Our starting design was a nanobody against the acetyltransferase PA3944 from Pseudomonas aeruginosa.

Here is the target: MNANLPPSAISELHGPRLLLRAWRDSDREAFAEMCADPQVMEFFPSVLDRAQSDALVDRVQAHFAERGYGPWALELPGEAAFIGFTGLFDVTMDVHFAPTVEIGWRLAPAYWGRGLAREAAETALDFAFERLRLPEVVAFTTPPNRRSWGLMERLGMRRDPAEDFDHPLLAADHPMRRHILYRVDAARWAER

And here is the nanobody: EVQLVESGGGVVQPGGSLRLSCAASGFTFSVATFYWYRQAAGIERELIAAISSGGSTNYVDSVKGRFTISRDNSENTMYLQMNSLRAEDTGLYYCARRLRSFDFFLGLEKKYDSWGQGTLVTVSS

Modelled complex:
């Protein structure tokens, strides 16, 4: 088949330990627990209730249906059915770097410190550059979120401080408004 | 600050053509959906054409086949080519934009609507 295959099915991706898969209805409870957990949501504006986390799952499923990619549910076969998500989402916000594709991740605290977010992100970026042939992927977060931008750096993404931005969906005086932007292009990913 | 500035209006005979422009600034042009509206004297504004960020177009029946909406992301400008103009096309023509911003990871969404001041089109013999 040629490169114009319709995105009619969700690709499962495999890391050494992880399965990146389509979301199941059974994931919604664990995801809601993550979104309600202040430790998980420390660097985000607020925790989410069940209706809000369910709405996000619906948006993920719509993104997969429209684009053929999205934030994948993460499974650790033999250990845990759902530990969080990692994946790709279109950036269509009023920001200087749109339109583009971002990568992001969020894991339940029990699974931090095991290299699982890095494994998942590497798997998703391989898909982005090898299968989707994207020219570039971005990531952004707030400066205090050292765990997240530290991972961006370990993935080989680079930041230019001149590209720091104020998040357009947060109020002008919101303490989390300032964000930092990281980028990686296909050439750099191939050289890693 | 968002600005939408229409131009290209004027007086034209029935059957004639005009090309309207909408120059935009103060936001990321390429991610917005743009619209043309028109308003005849004493009547509510009427949506006549739309163009999505991806370039998909939509028209009301009264202008289909006569009007063409287009966009040039490199010039931050949207256009309305109006052919085979009729007396009932007379009115004040406005451009508008709709921007829908969504951040999955923050769980936040916002919609922005903005309007230009309009450009007058008069179709009369």
């Amino acid at each position: 088949m040629n490169a114009n295959l319709p995105p009619s099915a969700i690709s499962e991706l495999h890391g050494p330990r992880l399965l990146l898969r389509a979301w199941r209805d059974s994931d919604r409870e664990a995801f809601a627990e993550m979104c309600a957990d202040p430790q998980v949501m420390e660097f985000f504006p607020s925790v989410l209730d069940r209706a809000q986390s369910d709405a996000l799952v619906d948006r993920v499923q719509a993104h997969f249906a429209e684009r053929g990619y999205g934030p994948w549910a993460l499974e650790l076969p033999g250990e845990a059915a759902f530990i969080g998500f990692t994946g790709l989402f279109d950036v269509t916000m009023d920001v200087h770097f749109a339109p583009t594709v971002e990568i992001g991740w969020r894991l339940a605290p029990a699974y931090w410190g095991r290299g699982l977010a890095r494994e998942a992100a590497e798997t998703a970026l391989d898909f982005a550059f090898e299968r989707l042939r994207l020219p570039e992927v971005v990531a952004f977060t707030t400066p205090p979120n050292r765990r997240s931008w530290g991972l961006m750096e370990r993935l080989g993404m680079r930041r230019d401080p001149a590209e720091d931005f104020d998040h357009p969906l947060l109020a002008a005086d919101h303490p989390m408004r300032r964000h930092i932007l990281y980028r990686v292009d296909a050439a750099r990913w191939a050289e890693r | 600050e968002v600005q939408l500035v229409e131009s290209g209006g004027g007086v034209v005979q029935p059957g004639g053509s005009l090309r309207l422009s909408c120059a935009a600034s103060g936001f990321t042009f390429s991610v917005a959906t743009f619209y043309w509206y028109r308003q005849a004297a004493g009547i509510e504004r009427e949506l006549i054409a739309a163009i999505s960020s991806g370039g998909s177009t939509n028209y009301v029946d009264s202008v289909k086949g006569r009007f063409t909406i287009s966009r040039d992301n490199s010039e931050n400008t949207m256009y309305l080519q109006m052919n085979s103009l009729r007396a009932e096309d007379t009115g004040l023509y406005y451009c508008a934009r709709r921007l829908r911003s969504f951040d999955f990871f923050l769980g936040l969404e916002k919609k922005y609507d903005s309007w230009g001041q309009g450009t007058l089109v008069t179709v009369s013999s």

Nothing here was measured: the structures and binding effects are computed predictions, presumably sensible ones. Numbering runs sequentially along each chain, without an antibody scheme.

The binder leaned mostly on CDR3. Its Phe102, Phe104 and Phe105 sat against a hydrophobic target patch including Leu56, Phe85 and Phe89, and its Glu109 paired with target Arg59. CDR1 lay along the target loop from Thr92 to Pro99.

## Round 1: positions 54 and 101

Gly54 to Arg with Ser101 to Ala was predicted to be neutral. Where glycine had no stable partner, arginine formed salt bridges with target Glu66 and Asp90, though beside positively charged Arg67. Alanine, like serine, rested on target Met93 and Leu169. The starting design stayed.

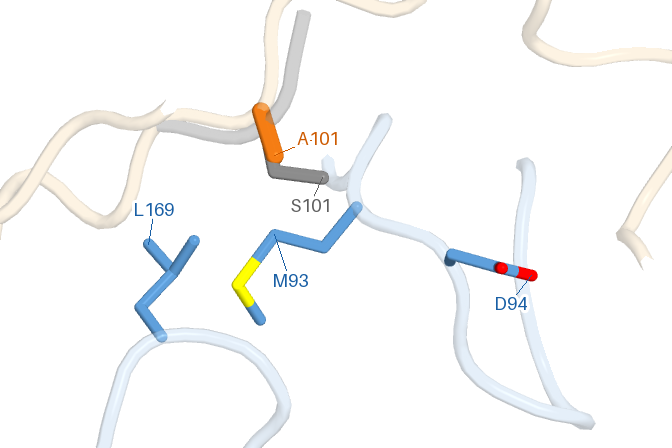
Ser101 to Ala near target Met93 and Leu169, with the old side chain gray, the new one orange and target residues blue. In every panel, a dashed line is a polar contact in that particular model; some don't hold up in repeat predictions, and the text doesn't count them.

## Round 2: position 28

Thr28 to Ile also came out neutral in the prediction and was not kept. Its backbone still bonded to target Asp94, but side-chain hydrogen bonds to Asp94 and Val95 gave way to packing, apparently an even trade.

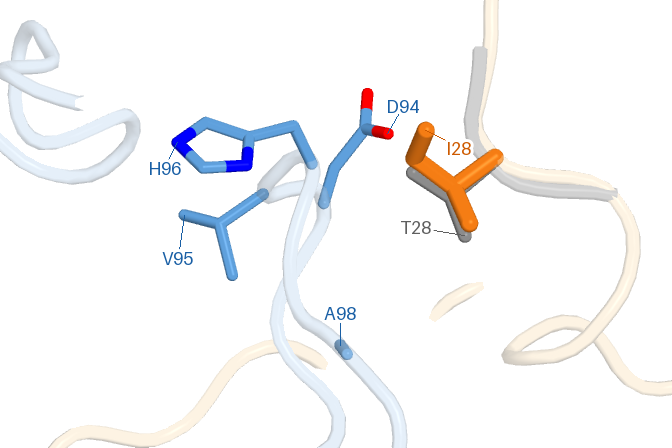
Thr28 to Ile beside target Asp94 and Val95.

## Round 3: positions 104 and 105

For Phe104 to Trp with Phe105 to Leu, the prediction was neutral, so neither was retained. Tryptophan additionally reached target Phe31 and hydrogen-bonded to Leu56's backbone, while leucine exchanged target Glu102 for Phe89. Binder Phe102, however, lost target Leu56 and Phe89, perhaps offsetting those gains.

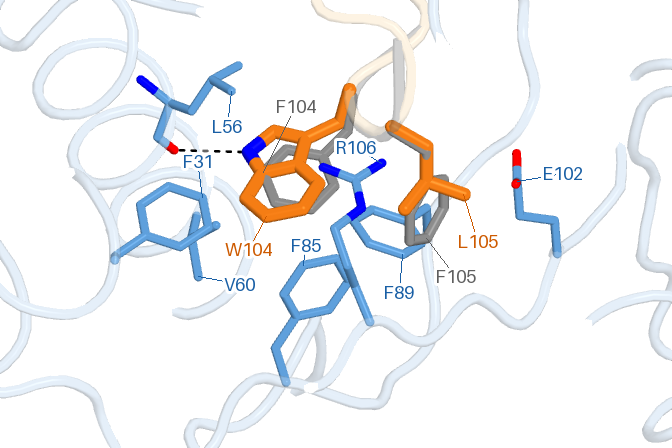
Phe104 to Trp and Phe105 to Leu among target Phe31, Leu56, Phe85 and Phe89.

## Round 4: positions 28 and 30

Thr28 to Ile with Ser30 to Gly was predicted to be slightly beneficial, giving the best design so far. Isoleucine behaved as before. Serine had grazed target Ala98 and Pro99, and glycine grazed only Pro99. Since isoleucine alone had been neutral, glycine probably contributed, perhaps by letting the loop settle.

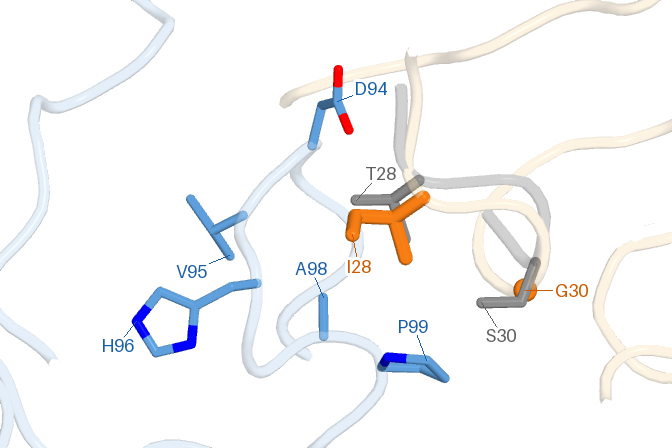
Thr28 to Ile and Ser30 to Gly along target Asp94, Val95, Ala98 and Pro99.

## Round 5: positions 105 and 108

Phe105 to Tyr with Leu108 to Phe had a neutral predicted effect and was dropped. Tyrosine left target Glu102 and Gly104 for Phe44 and Trp105, bonding to the latter's backbone, and the ring at 108 added target Pro45. Contacts with target Asp94 and Val95 were lost elsewhere, possibly cancelling any advantage.

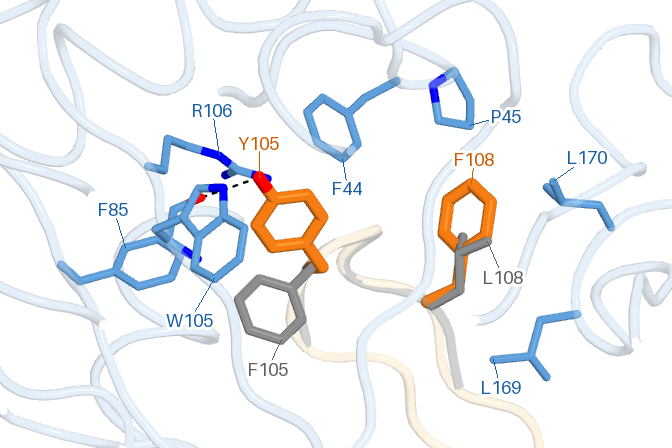
Phe105 to Tyr and Leu108 to Phe near target Phe44, Pro45, Trp105 and Leu169.

## Round 6: positions 105 and 113

Together, Phe105 to Leu and Asp113 to Glu were predicted to be beneficial, and both were carried forward. Leucine kept target Phe85 and the backbone bond to Arg106 but withdrew from Glu102 and Gly104. Neither acid at 113 made lasting contact. A smaller hydrophobe may fit more comfortably beside a charged group, but neither substitution was tested alone.

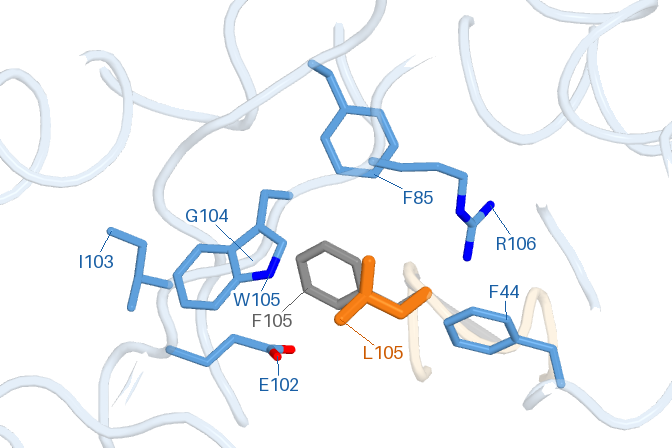
Phe105 to Leu near target Phe85, Glu102, Gly104 and Arg106.

## Round 7: positions 100 and 101

Arg100 to Lys plus Ser101 to Ala was computed to be neutral. Position 100 lost a backbone hydrogen bond to target Thr92, and alanine kept target Met93 but lost Leu169. Other contacts came and went, and the best design so far stood.

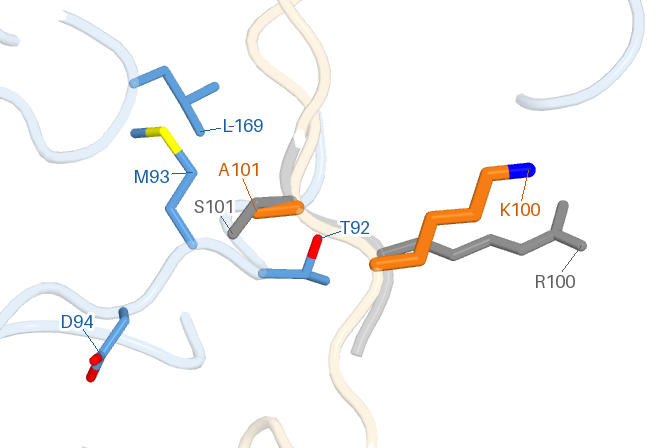
Arg100 to Lys and Ser101 to Ala beside target Thr92, Met93 and Leu169.

## Round 8: position 54

On its own, Gly54 to Arg was predicted to be beneficial and was kept. From a previously unengaged position, arginine formed a salt bridge with target Glu66 and lay against Arg67, plausibly anchoring CDR2 despite the like charge. Round 1 had a different background and a second substitution, but the contacts don't explain why it showed no gain.

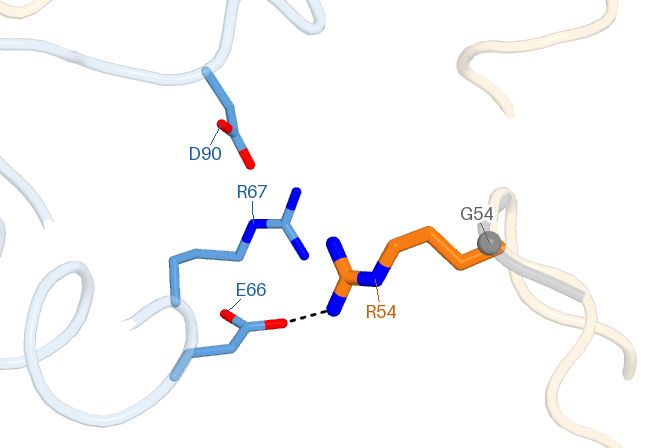
Gly54 to Arg with target Glu66, Arg67 and Asp90.

## Round 9: position 30

The prediction for Gly30 to Val was deleterious, so glycine stayed. Valine pressed on target Pro99, which glycine had only brushed, while binder Ile28 lost target Val95. As in round 4, this loop seemed to prefer a small, flexible residue here.

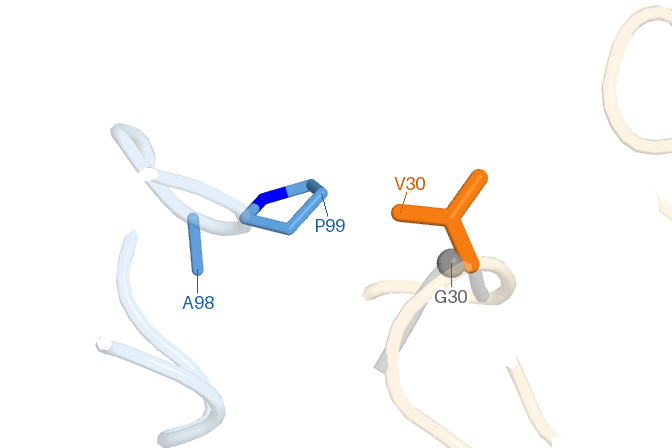
Gly30 to Val beside target Ala98 and Pro99.

## Round 10: positions 109 and 110

Glu109 to Leu with Lys110 to Ile was predicted to be strongly deleterious and was discarded. Glutamate had paired with target Arg59, while lysine had skimmed target Leu169. Removing the salt bridge is a plausible cause, but the variant could not be placed reliably, leaving its contacts unknown.

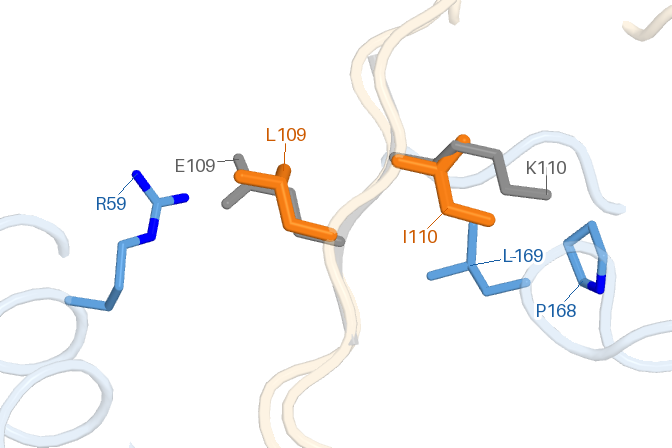
Glu109 to Leu and Lys110 to Ile with target Arg59, Pro168 and Leu169.

## Round 11: positions 31 and 105

Val31 to Trp with Leu105 to Asp had a large deleterious effect in the prediction, and neither stayed. Tryptophan added target Val91 and Met93 to valine's contacts, but binder Ile28 lost its hold on target Asp94 and Val95. Aspartate gave up target Phe85 and put a negative charge near Glu102. Crowding, repulsion or both could have been responsible.

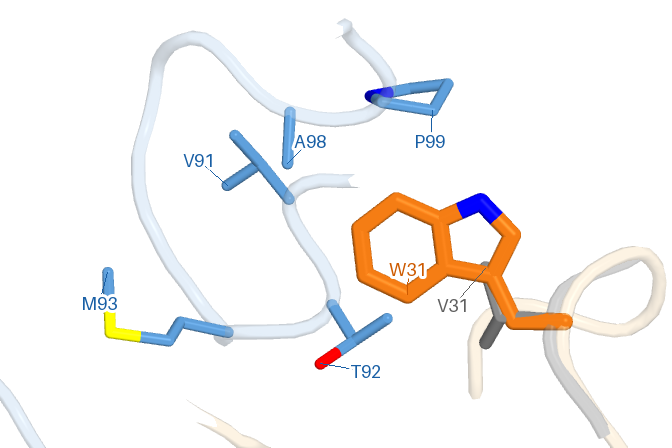
Val31 to Trp near target Val91, Thr92, Met93 and Pro99, with the old binder laid onto the new pose.

## Round 12: positions 28 and 102

Ile28 to Arg with Phe102 to Glu was predicted to be deleterious and was set aside. Arginine left target Val95 and bonded to the backbones of His96 and Ala98. Glutamate gained a salt bridge with target Arg59 but lost the ring's contacts with Leu56 and Phe89. Binder Glu109 lost its own bridge to that arginine, suggesting the two acids competed.

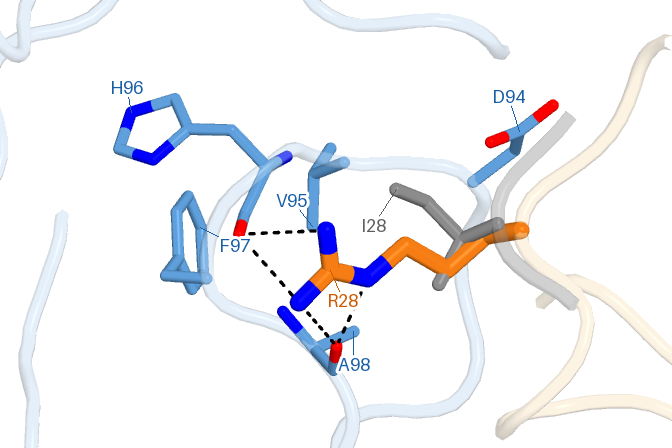
Ile28 to Arg along target Asp94, Val95, His96 and Ala98.

## Round 13: position 104

Taken alone, Phe104 to Trp was computed to be deleterious, so phenylalanine remained. Tryptophan again added target Phe31 and the bond to Leu56, but binder Phe102 lost target Leu56, and binder Leu106 lost target Leu170. The bigger ring may have displaced its neighbours, and may have masked a benefit from leucine in round 3.

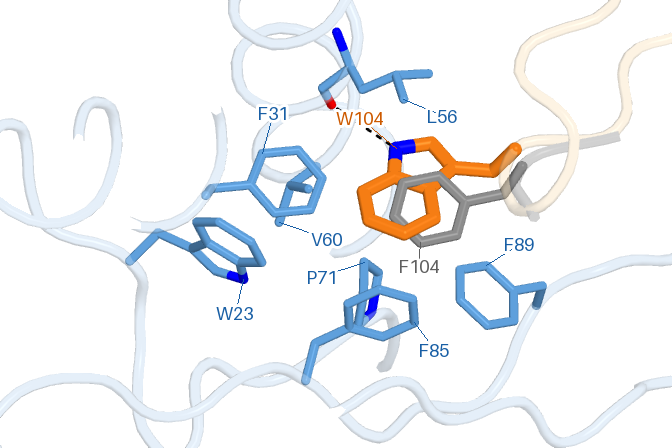
Phe104 to Trp among target Phe31, Leu56, Val60, Pro71, Phe85 and Phe89.

## Round 14: positions 31 and 102

Val31 to Ser with Phe102 to Tyr was predicted to be strongly deleterious and was not adopted. Serine lost target Thr92 and Pro99, keeping only Ala98. Tyrosine lost target Leu56 and Phe89, keeping only Arg59. Both put hydroxyls where nonpolar groups had fitted, and either could have driven the decline.

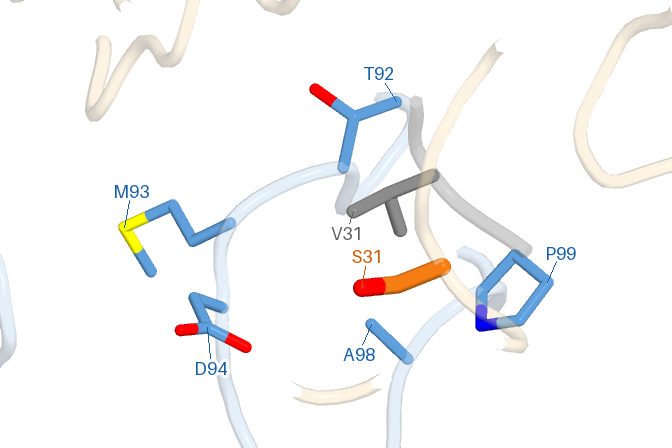
Val31 to Ser near target Thr92, Ala98 and Pro99.

## What the target wanted

The overall best design came from round 8: EVQLVESGGGVVQPGGSLRLSCAASGFIFGVATFYWYRQAAGIERELIAAISSRGSTNYVDSVKGRFTISRDNSENTMYLQMNSLRAEDTGLYYCARRLRSFDFLLGLEKKYESWGQGTLVTVSS

It carried Thr28 to Ile, Ser30 to Gly, Gly54 to Arg, Phe105 to Leu and Asp113 to Glu. Together these were predicted to be strongly beneficial relative to the start, with moderate confidence in the modelled interface.

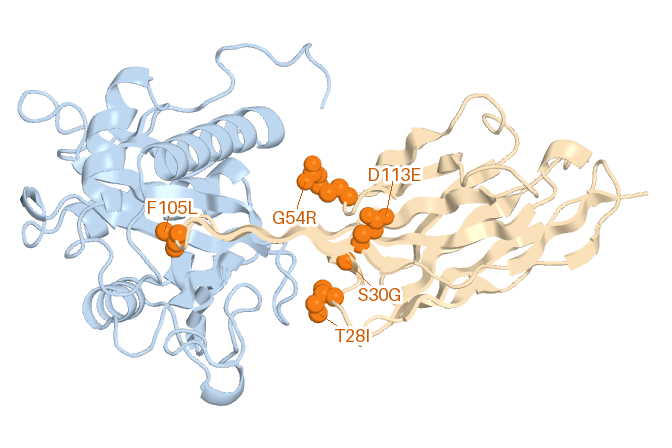
The final complex, with the target pale blue, the binder pale orange and side chains that differ from the start as orange spheres.

So what should we take away? The predictions favored a hydrophobic CDR3: phenylalanines at 102 and 104 against the target patch around Leu56 and Phe89, leucine at 105 on target Phe85, and the unchanged leucines at 106 and 108 around target Leu170. They favored charges with partners of their own, binder Arg54 facing target Glu66 and, probably, binder Glu109 facing target Arg59. In CDR1 they preferred glycine at 30, with valine at 31 and isoleucine tolerated at 28.

They disfavored extra bulk at binder positions 30 and 104, even when it added contacts. Less certainly, because those substitutions came in pairs, they argued against acids at 102 or 105, tyrosine at 102, tryptophan or serine at 31, and stripping the charges from 109 and 110.